Engineer: The target is a DUF2695 domain-containing protein from Nocardioides, and the binder is a nanobody. Residue numbers simply count along each chain.
Target sequence: MVEPSESECLLCFLRRAVAGDGCAHTWEHVLRFREARVPRAVGLEQRLLGVGARCDCTVLERGFWPARALWQRDLDTDELTEPTPWPGCAGVGATSARPCAHWVRRTRWDVPSGW
Starting nanobody: QVQLVESGGGLVQAGGSLRLSCAVSGRTPIGSDEGWFRQAPGKEREFVATINWEDGDTLYADSVKGRFTISRDTAKNMVFLQMNSLKIEDTALYYCAVLDGWPNPGNNLLELVKYWGQGTQVTVSS

Structure prediction before any mutation:
């Protein structure tokens, strides 16, 4: 069972937890993070619905991108790709539900191909 | 409908302090951030500080870190900006704001603002 570490942000935790333990299409990992790190954030699931997420994995699939500065250019295809390996969490405060500096909210205007 | 009323602006000498207050009324988004932006003459409105209503987490613009402190009183629906060590370049119209979304350093925070106050003038003299 993957557990959040002290300074790890929600999104970096979800990335590890979904990769390690999978997604049951529930809020299981989000709720584990909330109880361990930010119990006062009672509106957390409701805020995540607002970014288009419906479960643990859709938080990343629909809600957030890695920060643009982390993207890598594939020299063979000349395409930008997400960072591999993941550079880890940049850290957040002990009771923070914010994404760390490695994440940016997905919006229509942030889509990479010039949208 | 949400209303934001700022107070506490004024004239102060460089090196001095002011405390801005913002009274928030109406229904804000669940888990919203509230904060302060400022606009100097001839410049674009810029982010100053935010605080999350639920967990109290804060963000500050680099230009004010260590000098300004944002805080909240959830019982009175108030947000405060304590401004210390004021500089001439802090002269601006200061706006209270309610944000909807997830403010972090990688976002354009102006685009997250859902409600603005009318502003309170801060003037720092030499």
């Amino acid at each position: 069972m993957v557990e959040p570490s002290e300074s790890e942000c929600l999104l970096c935790f979800l990335r590890r937890a979904v990769a390690g333990d999978g997604c049951a299409h529930t809020w299981e990992h989000v709720l584990r993070f909330r109880e361990a790190r930010v119990p006062r954030a009672v509106g957390l699931e409701q805020r995540l619905l607002g970014v288009g997420a419906r479960c643990d994995c859709t938080v990343l699939e629909r809600g957030f991108w890695p920060a643009r500065a982390l993207w890598q250019r594939d020299l063979d295809t000349d395409e930008l790709t997400e960072p591999t390996p993941w550079p880890g969490c940049a850290g957040v405060g002990a009771t923070s539900a914010r994404p760390c500096a490695h994440w940016v909210r997905r919006t229509r205007w942030d889509v990479p191909s010039g949208w | 409908q949400v209303q934001l009323v700022e107070s506490g602006g004024g004239l102060v000498q460089a090196g001095g302090s002011l405390r801005l207050s913002c009274a928030v009324s109406g229904r804000t988004p669940i888990g919203s951030d509230e904060g302060w932006f400022r606009q100097a003459p001839g410049k674009e409105r810029e982010f100053v500080a935010t605080i999350n209503w639920e967990d109290g987490d804060t963000l500050y613009a680099d230009s004010v870190k260590g000098r300004f402190t944002i805080s909240r009183d959830t019982a009175k629906n108030m947000v405060f900006l304590q401004m210390n060590s004021l500089k001439i370049e802090d002269t601006a119209l200061y706006y209270c704001a309610v944000l909807d979304g997830w403010p972090n350093p990688g976002n354009n925070l102006l685009e997250l603002v859902k409600y603005w106050g009318q502003g309170t003038q801060v003037t720092v003299s030499s």
How does this design sit on the target?

Analyst: Everything here, structures and outcomes alike, is computed; nothing has been measured in an assay. In the model, all three CDRs meet a surface rich in arginine. In CDR3, the binder's Trp102 fills a pocket lined by the target's Leu44, Leu48 and Phe64, with Arg47, Arg98 and Pro99 around it. In CDR1, Asp33 forms salt bridges with the target's Arg47 and Arg98, and Gly31 hydrogen-bonds to Arg47 through its backbone. In CDR2, Asp57 pairs with Arg98 and Ser96, while Glu54 rests on Ala41 and its side chain hydrogen-bonds to the backbone of Gly43. CDR3's Asn107 lies against Arg105.

Engineer: That is our first template. Step 1 puts arginine in place of Gly31, methionine in place of Glu54 and glutamate in place of Gly101. Would you expect this to loosen the binder's hold on the target?

Analyst: Yes, the predicted hold is far looser, and the template stays. Gly31 and Gly101 both offer backbone hydrogen bonds to the target's Arg47, and Glu54 reaches Gly43; the variant has no reliable modelled pose in which to trace them. Arg31 would bring positive charge towards Arg47, a plausible problem, but the three mutations can't be separated.

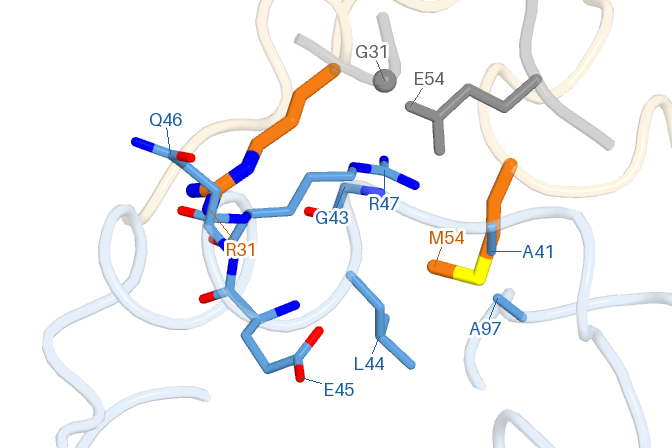
Arg31 and Met54 in orange, with the old side chains in gray and target residues including Gly43, Gln46 and Arg47 in blue, laid onto the earlier design's pose. These views use one predicted model apiece and draw its polar contacts as dashes; some don't hold up in repeat predictions, and the text doesn't count them.

Engineer: Step 2 has tyrosine in place of Gly31, asparagine in place of Asp55, alanine in place of Leu59 and serine in place of Gly101. Does this set favour binding or disfavour it?

Analyst: It strongly disfavours predicted binding, so the template stays. Leu59 covers the target's Arg98, and Asp55 lightly touches Thr95 and Ala97. Alanine is smaller and asparagine uncharged, so both may give something up. Tyr31 and Ser101 also add bulk where glycines sit close to Arg47. No single change can be blamed.

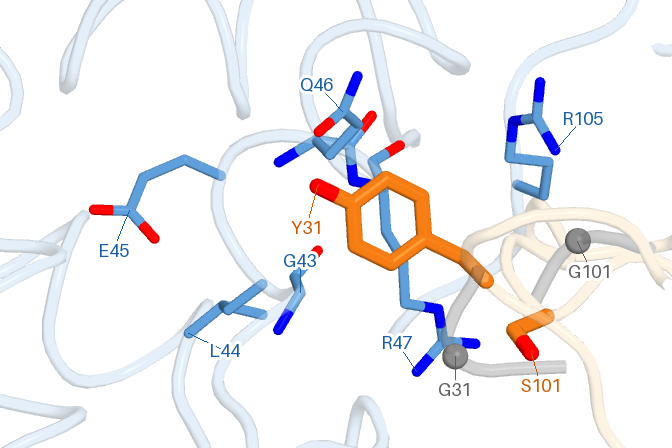
Ser101 and Tyr31 laid onto the earlier design's pose, near the target's Gln46, Arg47 and Arg105.

Engineer: Step 3 is a single mutation in CDR3, glutamate in place of Asn107. Does the variant show enhanced affinity over the running best?

Analyst: Yes, predicted affinity is greatly enhanced, and this becomes the template. The contacts don't fully explain it: Asn107 lay on the target's Arg105, whereas Glu107 has no steady partner. Trp102 gains contact with Val51, while Asp33 loses its salt bridge with Arg47 but keeps the one with Arg98. A negative charge near Arg105 probably suits this basic surface even without a fixed pairing.

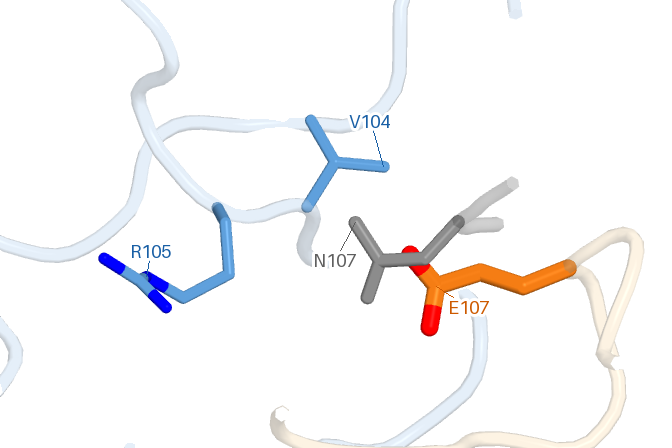
Glu107 in place of Asn107, with the target's Val104 and Arg105.

Engineer: Step 4 turns to CDR2, with lysine in place of Asp57. Would you expect it to loosen the hold?

Analyst: Yes, the model has it loosening drastically, and the template stays. Asp57 does a lot of work: it forms a salt bridge with the target's Arg98, hydrogen-bonds to Ser96 and packs there too. Lysine reverses the charge, so attraction to Arg98 likely becomes repulsion. As the only change, it carries the whole loss.

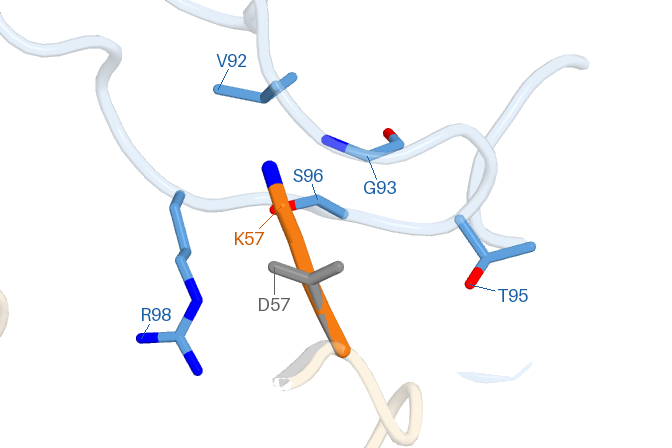
Lys57 laid onto the earlier design's pose, beside the target's Thr95, Ser96 and Arg98.

Engineer: Step 5 puts phenylalanine in place of Thr50, at the edge of CDR2. Does it favour binding or disfavour it?

Analyst: It is predicted to disfavour it, plainly though not drastically. The template stays. Thr50 only brushes the target's Arg98, and Phe50 does the same. The differences lie in CDR3, where Trp102 loses Val51 and Pro103 loses its backbone hydrogen bond to Arg98. The larger ring may be disturbing its neighbours while adding no contact of its own.

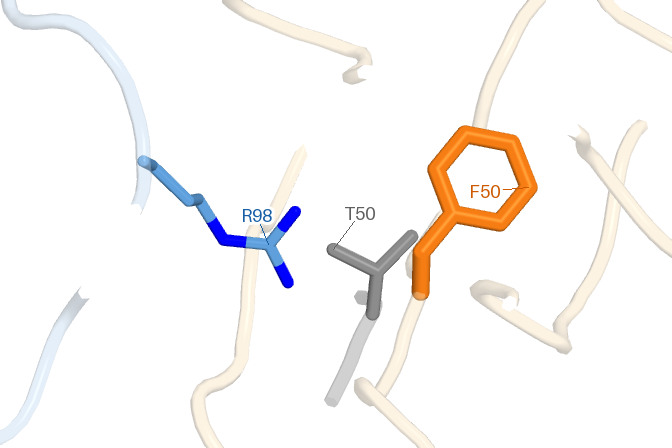
Phe50 in place of Thr50, with the target's Arg98.

Engineer: Step 6 combines glutamine in place of Asp57, isoleucine in place of Thr58 and lysine in place of Trp102. Does this variant show enhanced affinity?

Analyst: No, it is predicted to be far weaker, and the template stays. Trp102 packs on the target's Leu44, Leu48, Val51 and Phe64, with Arg47 and Arg105 close by. Lysine swaps a broad aromatic surface for a charge, a likely poor fit among greasy residues and arginines. Gln57 also gives up the charge facing Arg98, so the loss is shared to an unknown degree.

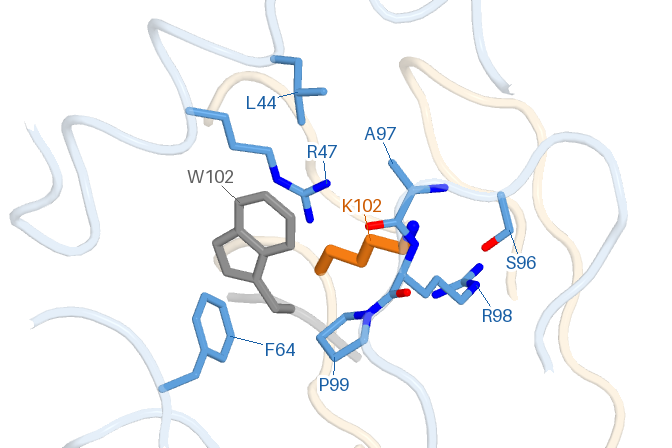
Lys102 laid onto the earlier design's pose, among the target's Leu44, Arg47, Phe64 and Pro99.

Engineer: Step 7 rewrites the middle of CDR3, with glycine in place of Pro103, serine in place of Asn104 and tyrosine in place of Pro105. Does that loosen the hold?

Analyst: No, the predicted hold is about the same, so the template stays. Gly103 keeps the backbone hydrogen bond to the target's Arg98, and Ser104 keeps its side-chain hydrogen bond to the backbone of Trp103. Tyr105 gains packing on Val92, Arg98, Cys100 and Ala101, and Asp100 now pairs with Arg105 and Arg108. Against that, Asp57 loses its backbone hydrogen bond to Arg98. The contacts don't show why so many gains bring no net improvement.

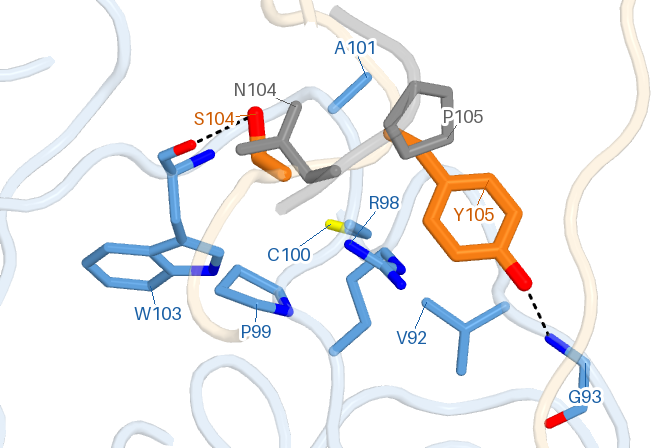
Tyr105 and Ser104, with the target's Val92, Arg98, Pro99 and Cys100.

Engineer: Step 8 puts leucine in place of Glu54, glutamate in place of Asp55, tryptophan in place of Thr58 and glutamine in place of Trp102. Does it favour binding or disfavour it?

Analyst: The prediction is strongly unfavourable, and the template stays. Gln102 is polar and lacks the aromatic surface that fills the target's pocket. Leu54 cannot replace the charge or the hydrogen bond Glu54 gives to Gly43. Either could contribute, but the set doesn't tell us which matters most.

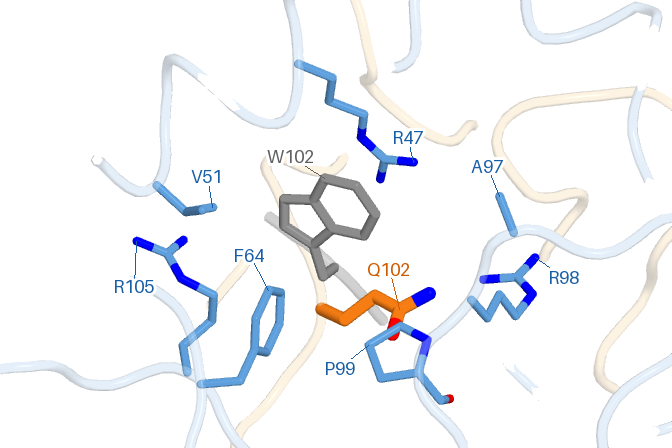
Gln102 laid onto the earlier design's pose, near the target's Val51, Phe64, Pro99 and Arg105.

Engineer: Step 9 is lysine in place of Asp55 alone. Does it show enhanced affinity over the running best?

Analyst: No, computed affinity is greatly diminished. The template stays. Asp55 packs on the target's Thr95, and its side chain hydrogen-bonds to the backbone of Ala97. Lysine is longer and carries the opposite charge, which probably sits badly on an arginine-rich surface.

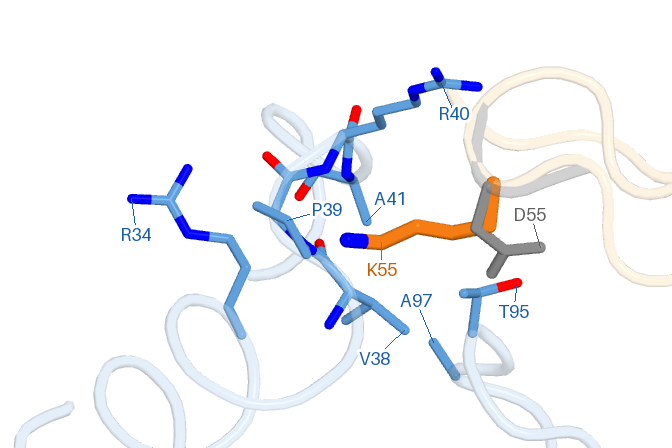
Lys55 laid onto the earlier design's pose, with the target's Arg40, Ala41, Thr95 and Ala97.

Engineer: Step 10 has valine in place of Ile30, alanine in place of Gly31 and lysine in place of Pro103. Would you expect this to loosen the hold?

Analyst: Yes, very much so by prediction, and the template stays. Ile30 packs on the target's Gly43 and Gln46, and valine is only slightly smaller. Lys103 would add positive charge beside Arg98, a plausible cost, but nothing here isolates it from the CDR1 changes.

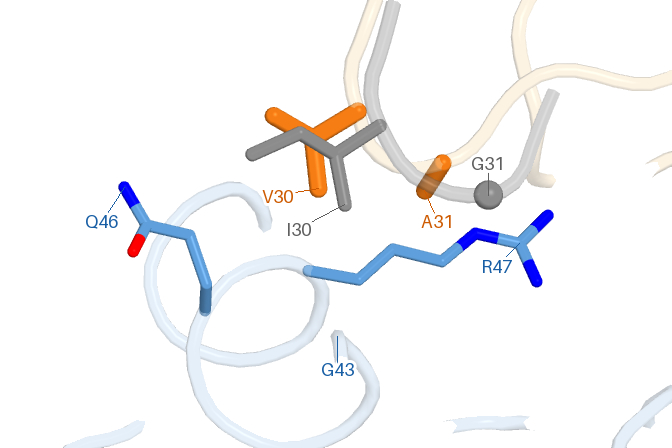
Val30 and Ala31 laid onto the earlier design's pose, with the target's Gly43, Gln46 and Arg47.

Engineer: Step 11 again puts glycine in place of Pro103 and tyrosine in place of Pro105, now with phenylalanine in place of Leu109. Does it favour binding or disfavour it?

Analyst: It favours predicted binding, plainly, and becomes the template. Gly103 keeps the backbone hydrogen bond to the target's Arg98, but neither Tyr105 nor Phe109 holds a steady contact. Glu54 gains a salt bridge with Arg47, and Asp55 packs on Arg40 and Ala41, while Gly31 loses its hydrogen bond to Arg47. Step 7 shared the first two mutations without improving, so Phe109 may help, perhaps indirectly, but Asn104 also differs between the two.

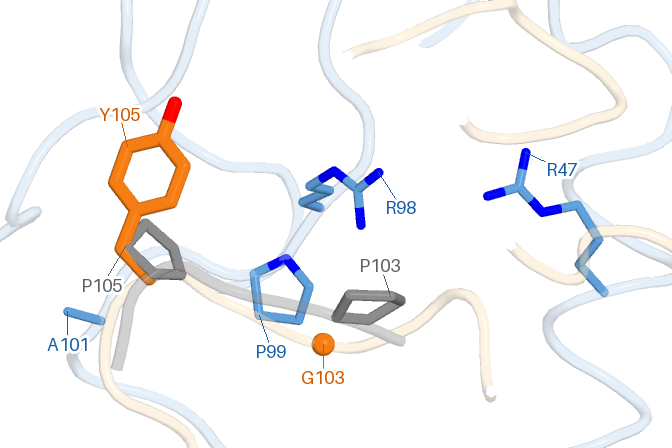
Gly103 and Tyr105, with the target's Arg47, Arg98, Pro99 and Ala101.

Engineer: Step 12 tests serine in place of Asn104 by itself. Is affinity enhanced?

Analyst: No, it is predicted to be comparable, so the template keeps Asn104. Serine is smaller and loses packing on the target's Cys100 and Ala101, plus a hydrogen bond to Cys100's backbone. It keeps Pro99 and the hydrogen bond to Trp103's backbone, and Trp102 regains Leu44. Those shifts may roughly cancel.

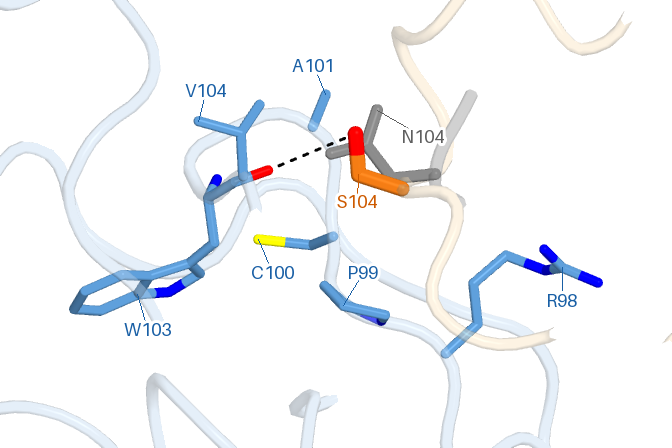
Ser104 in place of Asn104, with the target's Pro99, Cys100, Ala101 and Trp103.

Engineer: Step 13 carries that serine along with three others: serine in place of Trp53, glutamate in place of Thr58 and valine in place of Tyr105. Does this loosen the hold?

Analyst: No, it is predicted to tighten it plainly, and this becomes the template. Val105 packs on the target's Arg98 and Cys100 and shares a backbone hydrogen bond with Pro99, where Tyr105 had no steady contact. Gly31 recovers its hydrogen bond to Arg47. Asp55 trades its Arg47 salt bridge for a hydrogen bond to Ala97's backbone. Ser53 and Glu58 touch nothing steadily. Ser104 was neutral alone, so the gain probably lies with the others, though which one is open.

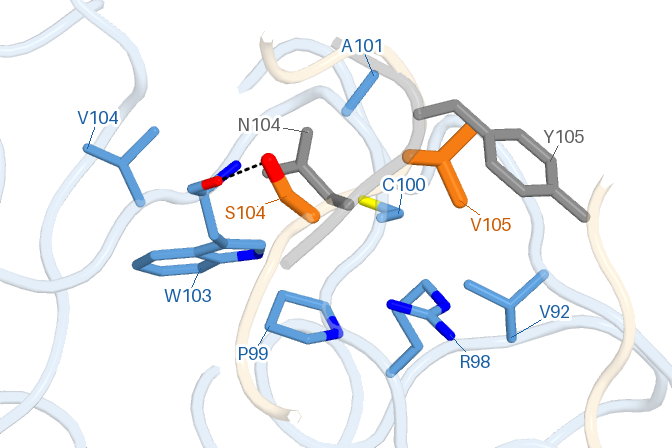
Ser104 and Val105, with the target's Arg98, Pro99, Cys100 and Trp103.

Engineer: Step 14 puts phenylalanine in place of Ile30, lysine in place of Asn52 and methionine in place of Phe109. Does it favour binding or disfavour it?

Analyst: It strongly disfavours it in the prediction, and the template stays. Phe30 still packs on the target's Gln46 and Arg47, so that contact isn't what is missing. Gly31 loses its hydrogen bond to Arg47, Asp33 its salt bridge with Arg98, and Glu54 its packing on Ala41. Lys52 adds positive charge near Arg47 and Arg98, which may contribute, but the mutations came together.

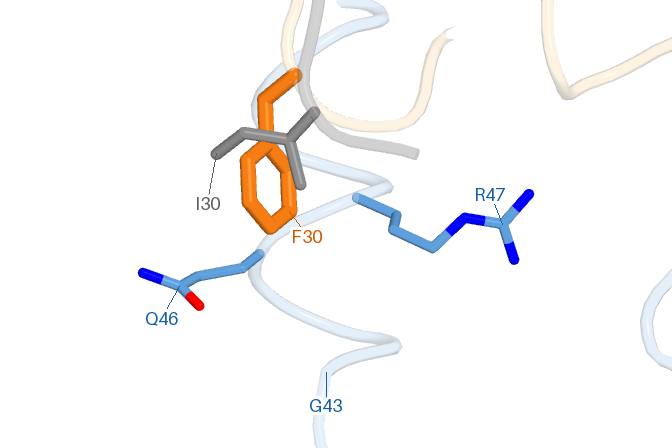
Phe30 in place of Ile30, with the old binder laid onto the new pose and the target's Gly43, Gln46 and Arg47 shown.

Engineer: Step 15 has tryptophan in place of Asp33, aspartate in place of Trp102 and arginine in place of Val105. Does the variant show enhanced affinity?

Analyst: No, it is predicted to be far weaker, and the template stays. Trp33 removes the charge that pairs with the target's Arg98, Asp102 removes the aromatic anchor, and Arg105 puts positive charge next to Arg98. Each is a plausible cost, and none is isolated.

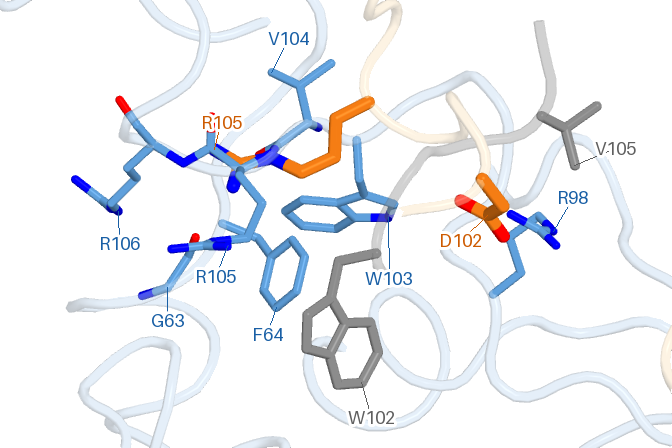
Asp102 and Arg105 laid onto the earlier design's pose, with the target's Phe64, Arg98, Trp103 and Arg105.

Engineer: Step 16 puts aspartate in place of Ile30, asparagine in place of Asp55 and lysine in place of Ser104. Would you expect it to loosen the hold?

Analyst: Yes, by a wide margin in the prediction, so the template stays. Asp30 replaces a greasy side chain that packs on the target's Gln46 and Arg47, Asn55 gives up a negative charge, and Lys104 is long and charged where serine sits against Pro99. Again, the shares can't be divided.

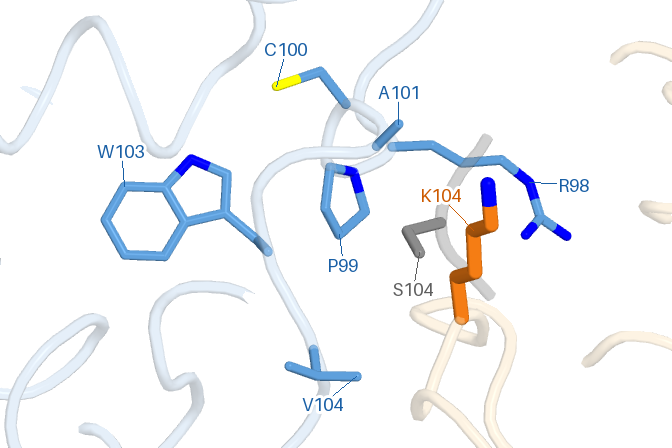
Lys104 in place of Ser104, with the target's Pro99, Cys100, Ala101 and Trp103.

Engineer: So which design ends up best?

Analyst: The step 13 variant, predicted to bind far better than the start.
Final design: QVQLVESGGGLVQAGGSLRLSCAVSGRTPIGSDEGWFRQAPGKEREFVATINSEDGDELYADSVKGRFTISRDTAKNMVFLQMNSLKIEDTALYYCAVLDGWGSVGENFLELVKYWGQGTQVTVSS

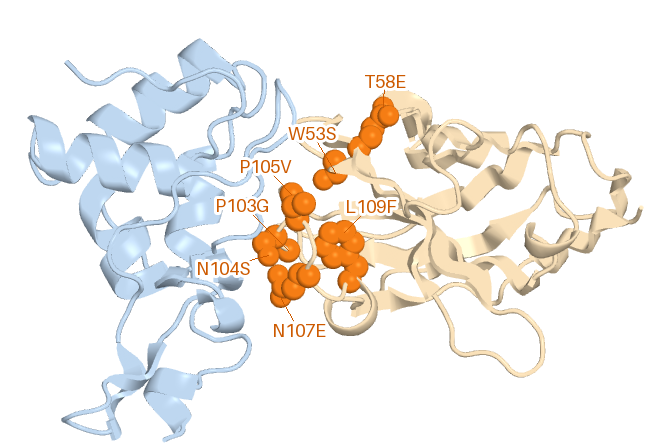
The whole final complex, with the target in pale blue, the binder in pale orange and the side chains that differ from the start as orange spheres.

Engineer: What does this target want from a binder?

Analyst: The predictions favour acidic side chains facing its arginines. Asp57 and Asp55 are the clearest cases, since lysine alone at either is ruinous in the model. Glu107 brings the largest gain seen from a single mutation, and in the final model it pairs with the target's Arg108. Asp33 and Glu54 look useful too, though their replacements were only tried in company.

The pocket favours a large aromatic. Lysine, glutamine and aspartate at position 102 all coincide with heavy predicted losses, always alongside other mutations. Gly31 and Gly101 are best left small, with the same caution, and Ile30 is best kept greasy.

The middle of CDR3 is more forgiving: glycine serves at 103, asparagine or serine at 104, and valine is in the best design at 105. Phe109 is worth keeping, though its benefit is never isolated. What the predictions advise against is added positive charge facing the arginines, a polar or charged residue in the tryptophan pocket, and extra bulk at position 50.